# Edits to a minibinder against a DUF3168 domain-containing protein

The target was a DUF3168 domain-containing protein from Paracoccaceae.

Target sequence: MSHRRAGIRAVMRAALAAAPRFASFKEVTLWQAKVDAGTLPIYGVATPSETKDHDAQNSAERVITVIVAIKRRGLDELEDLLDDDSDAVEALVLSALRGAGIEAQLDRTDVTIEGAADRRVGTLTQTFRAFVQTDEPLSPQET

Starting binder sequence: GLEEEERRAKRDFDEAFEVFRAALFASEAVQDRIAALPPGERAELEKLAVRLWAEVQKRSREKNQALFRLMRVRRRLQ

Co-folded model of the target and the binder:
Amino acid sequence: MSHRRAGIRAVMRAALAAAPRFASFKEVTLWQAKVDAGTLPIYGVATPSETKDHDAQNSAERVITVIVAIKRRGLDELEDLLDDDSDAVEALVLSALRGAGIEAQLDRTDVTIEGAADRRVGTLTQTFRAFVQTDEPLSPQET
Amino acid sequence: GLEEEERRAKRDFDEAFEVFRAALFASEAVQDRIAALPPGERAELEKLAVRLWAEVQKRSREKNQALFRLMRVRRRLQ
């Protein structure tokens, strides 16, 4: 069984890879410095952190930060395309995580557009929080 | 009281989130620069990229800690 964060990434990758909207995209690893992004469009997922908090004696709540990023070339339509991408990513991610029993919500959508007017590059970055509750072992004194 | 605590916790979370966003965008910018370089010329920026990703992880943890504080106050208001 994979780690819970690896499981989250795998569920998200599978959902994005299966979606017709993203079929021509190349998947990349967001945190690796040697990612070759020479061919756009691309997407990537990451889970950079997990923070544990105890909300009861025998359970813990964990918040996992989840990031999806998309990069595309485009012209005048680029911002509208990235807006549509953001709606699709949100729906796919939340549905896929819910199907895996993971509560999640979108925290932030950011769009940046750079470059010359005839060859613009846009980046969509979406940050989600995922919630996982785990049981803590009970000792006989705690029951 | 609790309503002022909630406003303060919300502000702290929003500020921590913005610090996390800044770290994330700095990391993304360096990744973009590396992708534009020939593979043999990437070494110095790759070292920076490792440090910036670690900063993303740190700031992400800090915003989650602020989130937990906010969630605790909000549960007390319910």

All structures and binding outcomes described here were predicted by computation rather than measured.

## Trial 1: S60→N

The edit S60→N was predicted to be severely damaging relative to the starting design, which served as the first reference. From the binder's second helix, S60 had formed hydrogen bonds with target S49 and T65. Asparagine can also form hydrogen bonds, yet the variant could not be placed reliably on the target, which left the cause open.

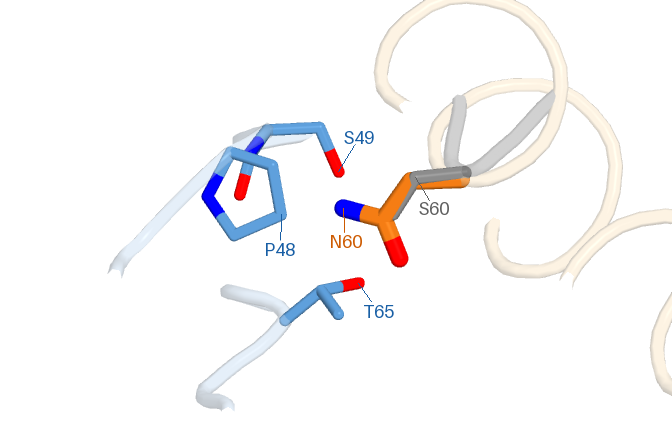
S60→N overlaid on the reference pose near target P48, S49 and T65, with the old side chain gray, the new one orange and target residues blue. Throughout, dashed lines are the polar contacts of just the one model drawn; some don't hold up in repeat predictions, and the text doesn't count them.

## Trial 2: W53→V

With W53→V, the binder was much less likely to bind, by the model. The tryptophan, in the second helix, had rested against target W31, A46 and P48. No dependable binding arrangement emerged with valine, which was probably too small to cover this nonpolar patch.

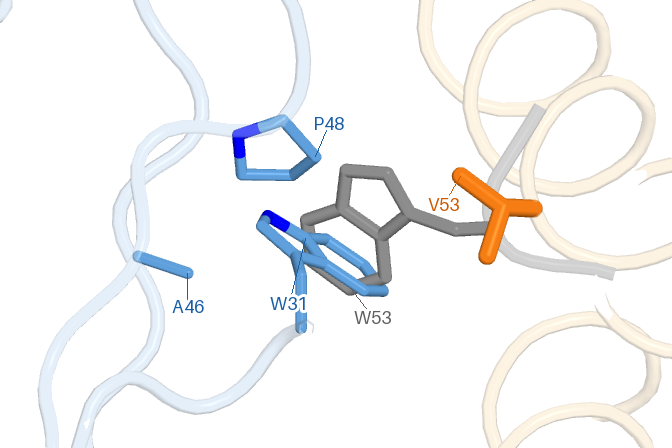
W53→V beside target W31, A46 and P48.

## Trial 3: E46→L

E46→L, in the second helix, was predicted to be highly damaging. The glutamate had only grazed target A33 and K34, whereas leucine settled against target V35. Elsewhere, binder F20 lost target I67, binder I34 lost target A33, and binder N64 lost its hydrogen bond to target S49. The new hydrophobic contact may have come at the cost of the wider fit.

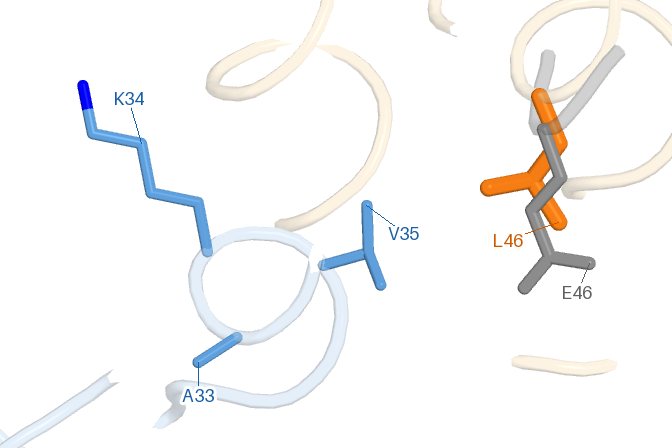
E46→L beside target A33, K34 and V35.

## Trial 4: Q57→L

By the model, Q57→L made the binder less likely to bind. Both side chains lay against target P48 from the second helix. Binder Q31 gained a hydrogen bond to the backbone of target W31, but binder F20 and I34 parted from target T65 and A33, respectively. A more hydrophobic neighbour for the proline apparently offered no compensation.

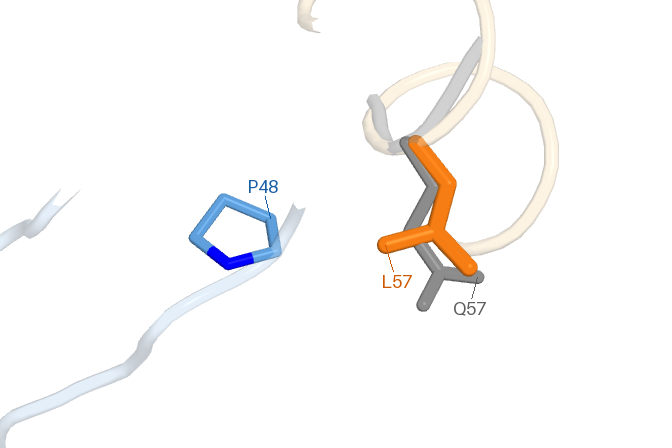
Q57→L beside target P48.

## Trial 5: F68→N

The prediction for F68→N was strongly damaging. From the second helix, the phenyl ring had covered target T51, D53, E61, R62 and V63, and without it the binder had no well-defined position. Although mostly polar, these residues offer carbon-rich surfaces to a ring, which a short amide probably could not span.

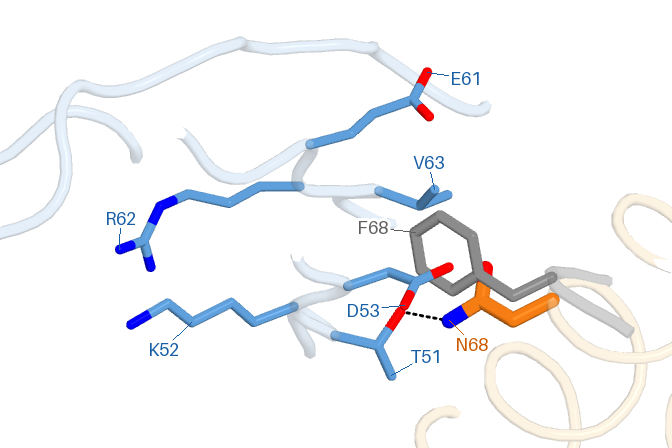
F68→N beside target T51, K52, D53, E61, R62 and V63.

## Trial 6: W53→E

W53→E left the binder far less likely to bind, by the model. Its placement became uncertain once the indole that had met target W31, A46 and P48 was gone. Glutamate presumably both underfilled the site and brought a charge to a nonpolar surface.

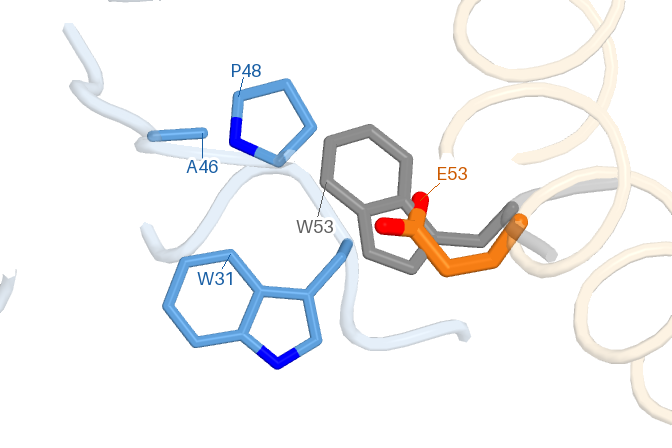
W53→E overlaid on the reference pose near target W31, A46 and P48.

## Trial 7: W53→I

W53→I was predicted to be very damaging. Isoleucine preserved hydrophobic character, but yielded no trustworthy arrangement on the target. Together with valine and glutamate, it suggested that target W31, A46 and P48 called for a broad, flat ring, and that hydrophobicity alone was insufficient.

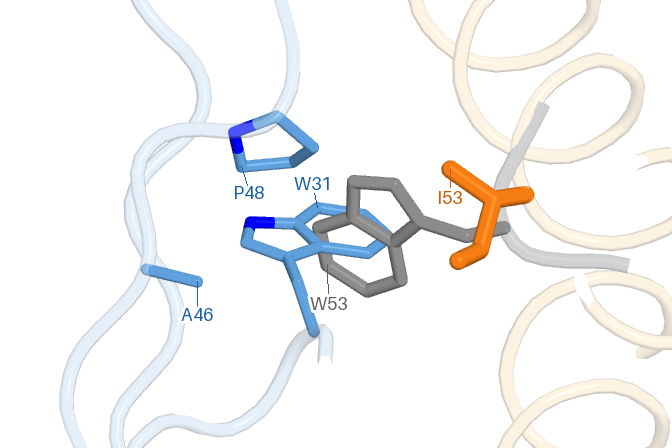
W53→I beside target W31, A46 and P48.

## Trial 8: M71→Q

The M71→Q variant was less likely to bind, by the model. Methionine, late in the second helix, had leaned on target F131, whereas glutamine only brushed F131 and E61. Binder N64 gained a hydrogen bond to target T51, and binder F20 lost target I67. The polar amide was probably a poorer partner for the aromatic ring than methionine's thioether.

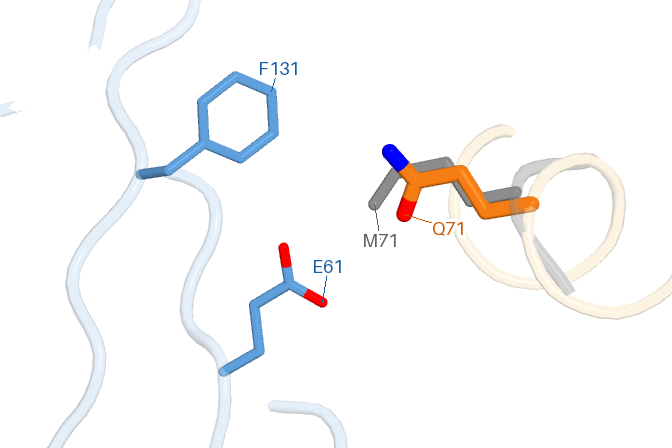
M71→Q beside target E61 and F131.

## Trial 9: Q31→N

Q31→N, in the binder's first helix, was predicted to be advantageous, and the variant became the reference. Asparagine kept glutamine's contact with target A33 and added a hydrogen bond to the backbone of target L30. Shortening the side chain by one methylene seemed to position the amide better against this stretch of main chain.

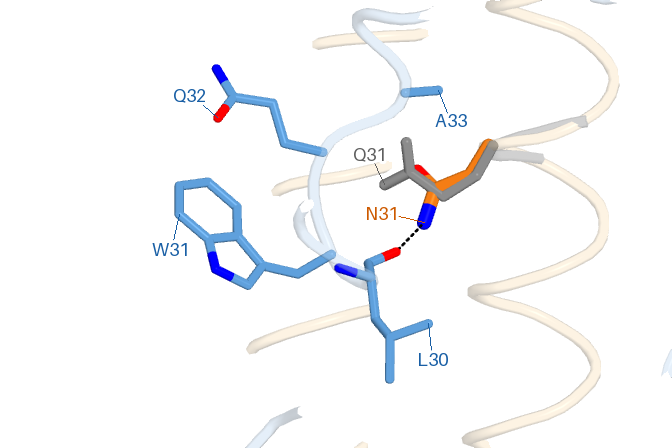
Q31→N beside target L30, W31, Q32 and A33.

## Trial 10: F17→A

F17→A was damaging in the prediction. The ring had extended from the first helix over target D107, R108 and T127, while alanine made no persistent contact. A phenyl group can lie along the flat end and aliphatic stem of an arginine, and losing this coverage plausibly explained the result.

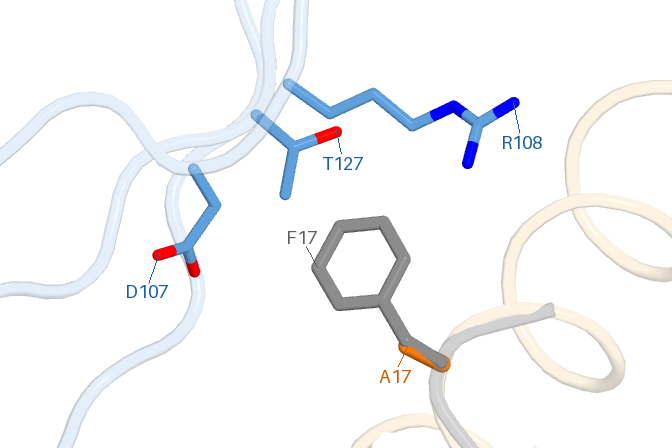
F17→A beside target D107, R108 and T127.

## Trial 11: N31→M

After N31→M, the model rated the binder less likely to bind. The hydrogen bond to the target L30 backbone and the contact with target A33 gave way to glancing contacts with target W31 and K34. Binder V56 also lost target P48. The position appeared to suit a short polar group better than a long nonpolar one.

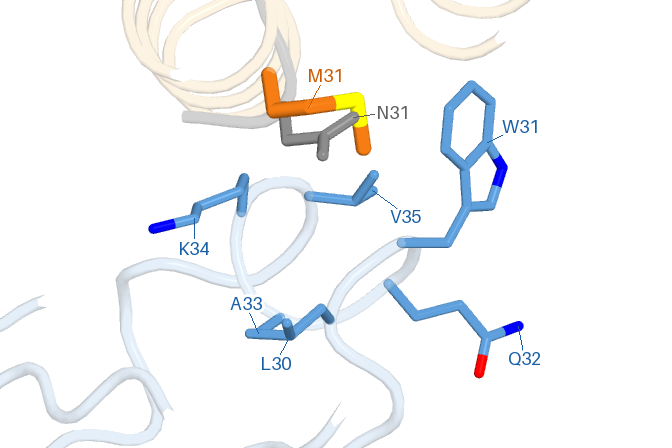
N31→M beside the target segment from L30 to V35.

## Trial 12: S60→D

S60→D was predicted to be advantageous and was carried forward with N31 in the new reference. Aspartate retained serine's hydrogen bonds to target S49 and T65, fitted closely against both, and added a bond to the S49 backbone. This came despite binder F20 losing target T65 and I67, and binder R21 losing its close packing with target D110.

Because the similarly sized asparagine had fared so poorly, size was an unlikely explanation. A carboxylate accepts hydrogen bonds at both oxygens, which may have suited the target's hydroxyl and backbone donors.

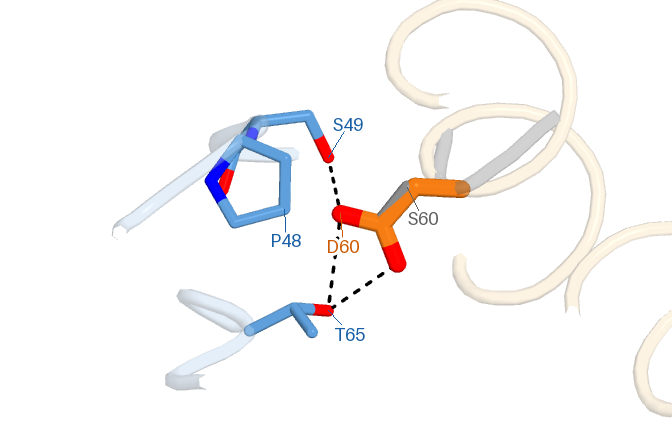
S60→D beside target P48, S49 and T65.

## Trial 13: L67→F

L67→F was predicted to be tolerated, with essentially no change, and the reference kept leucine. In the second helix, phenylalanine maintained the contacts with target V63 and R129 and also reached target F131. Binder M71 lost F131 at the same time, so the larger ring seemed merely to take over a neighbour's role.

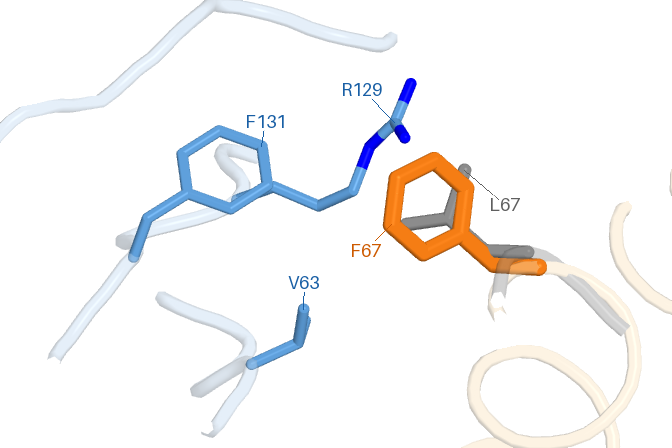
L67→F beside target V63, R129 and F131.

## Trial 14: E28→D

With E28→D, the binder was more likely to bind, by the model, and this variant became the reference. The first-helix glutamate had been hydrogen-bonded to target T125, whereas aspartate formed a salt bridge with target K71. New contacts also joined binder L24 to target W31, binder Q65 to target H54, and binder F68 to target K52. As the charge was unchanged, the benefit probably came from the shorter side chain's geometry and the accompanying adjustment along both helices.

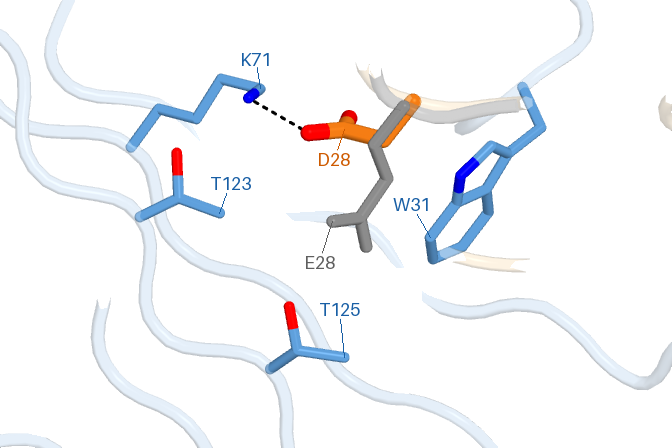
E28→D beside target W31, K71, T123 and T125.

## Trial 15: K63→S

The model found K63→S severely damaging. Lysine had reached from the second helix to form a hydrogen bond with target T65, but serine, presumably too short, made no lasting contact. Binder F17, L24 and Q65 lost target D107, W31 and H54, respectively. Restored contact between binder F20 and target I67, and a salt bridge from binder R75 to target E61, did not make up the difference.

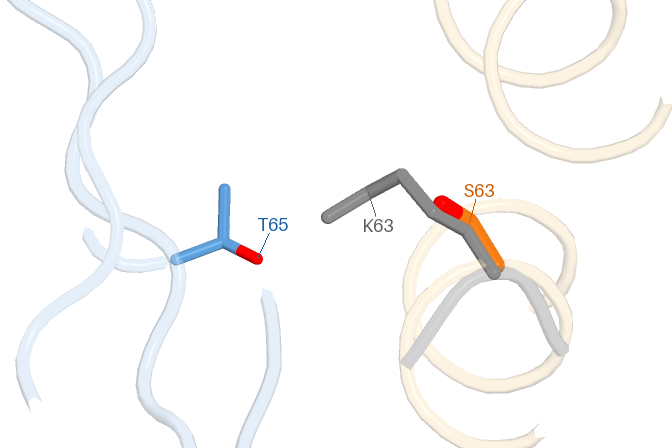
K63→S beside target T65.

## Trial 16: D60→N

D60→N made binding far less likely, by the model. In place of aspartate's hydrogen-bond network with target S49 and T65, no credible binding arrangement was found. The edit kept nearly the same shape while removing the charge and turning an acceptor into a donor. Since neutral serine had been accommodated, charge did not seem essential, and the amide itself may have been mismatched to the site.

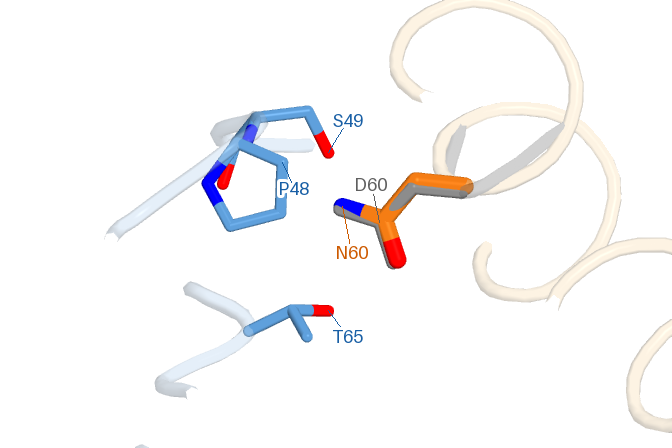
D60→N overlaid on the reference pose near target P48, S49 and T65.

## Trial 17: L24→R

L24→R was predicted to be heavily damaging. Leucine, in the first helix, had nestled against target W31 and I67. The variant adopted a different pose, in which the arginine lay near the likewise positive target R108. A long, charged side chain was probably incompatible with the original hydrophobic site.

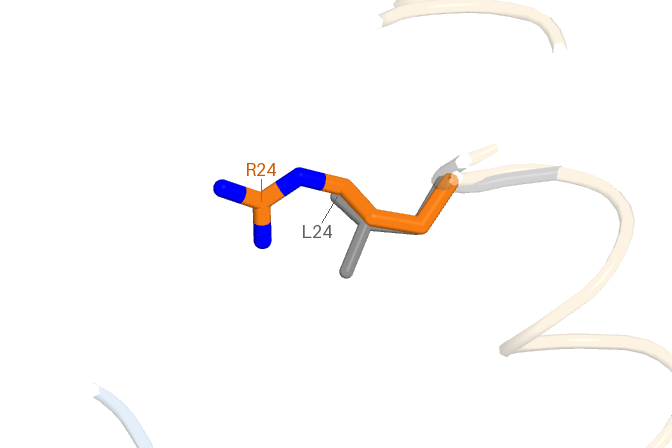
L24→R with the two binders superimposed and no target residue near enough to be drawn.

## Trial 18: S27→D

By the model, the S27→D variant was less likely to bind. Serine, in the first helix, had made only faint contact with target W31, and aspartate held no stable contact. Binder Q65 also lost target H54. These modest changes did not clearly explain the outcome, although repulsion from the adjacent binder D28 was possible.

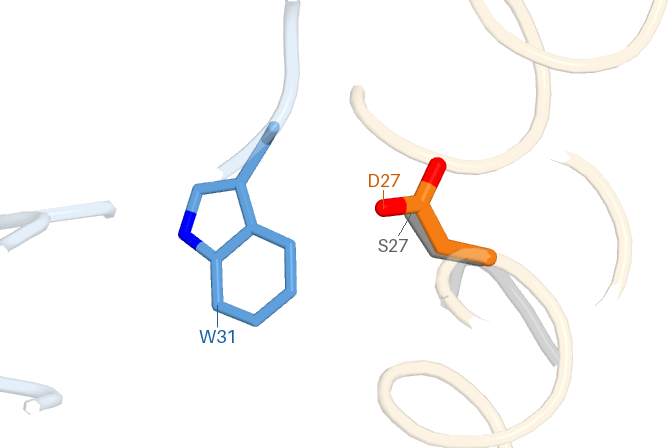
S27→D beside target W31.

## Trial 19: Q57→F

Q57→F was predicted to be strongly damaging. In this reference, glutamine both touched target P48 and donated a hydrogen bond to its backbone, and phenylalanine kept only the nonpolar contact. Binder L24, W53 and N64 lost target W31, P48 and V63, respectively. As with leucine, a hydrophobic replacement seemed to unsettle other contacts, here perhaps by crowding binder W53 away from the proline.

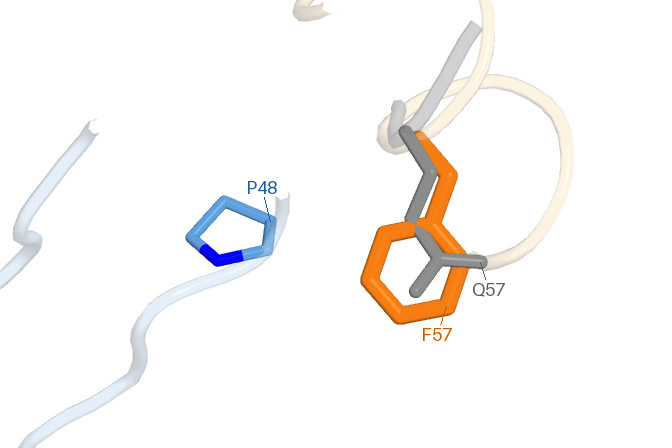
Q57→F beside target P48.

## The final design

The best design overall was the reference established in trial 14, which combined Q31→N, S60→D and E28→D. It was much more likely to bind than the starting design, by the model, and its interface was predicted with confidence.

Final binder sequence: GLEEEERRAKRDFDEAFEVFRAALFASDAVNDRIAALPPGERAELEKLAVRLWAEVQKRDREKNQALFRLMRVRRRLQ

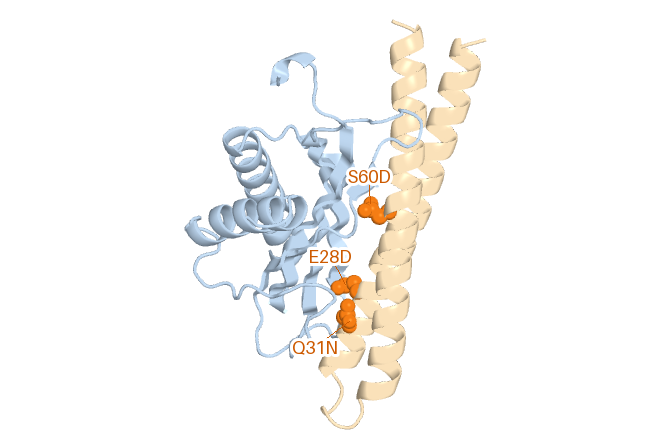
The whole final complex, with the target pale blue, the binder pale orange and the side chains that differ from the start shown as orange spheres.

## What the predictions favored for this target

The predictions favored aromatic side chains at three binder positions: W53 against target W31, A46 and P48; F68 across target T51 to D53 and E61 to V63; and F17 over target D107, R108 and T127. Nonpolar residues complemented them, with binder L24 on target W31 and I67, and binder M71 on target F131. At binder position 67, leucine and phenylalanine served about equally well against target V63 and R129.

Polar positions were sensitive to length and bonding pattern. The model preferred binder D60 at target S49 and T65, the long binder K63 at target T65, binder D28 at target K71, and binder Q57 at target P48. It also preferred asparagine at binder position 31, although that residue's contacts did not persist in the final complex. Salt bridges from binder E18, R21, D32 and R72 to target R108, D110, K71 and the D53/D55 pair, respectively, were present but untested.

The predictions argued against shrinking the binder's aromatic anchors or K63, and against placing asparagine at 60, arginine at 24, aspartate at 27 or glutamine at 71. They also disfavored the hydrophobic replacements tried at binder positions 31, 46 and 57, each of which cost contacts elsewhere in the interface.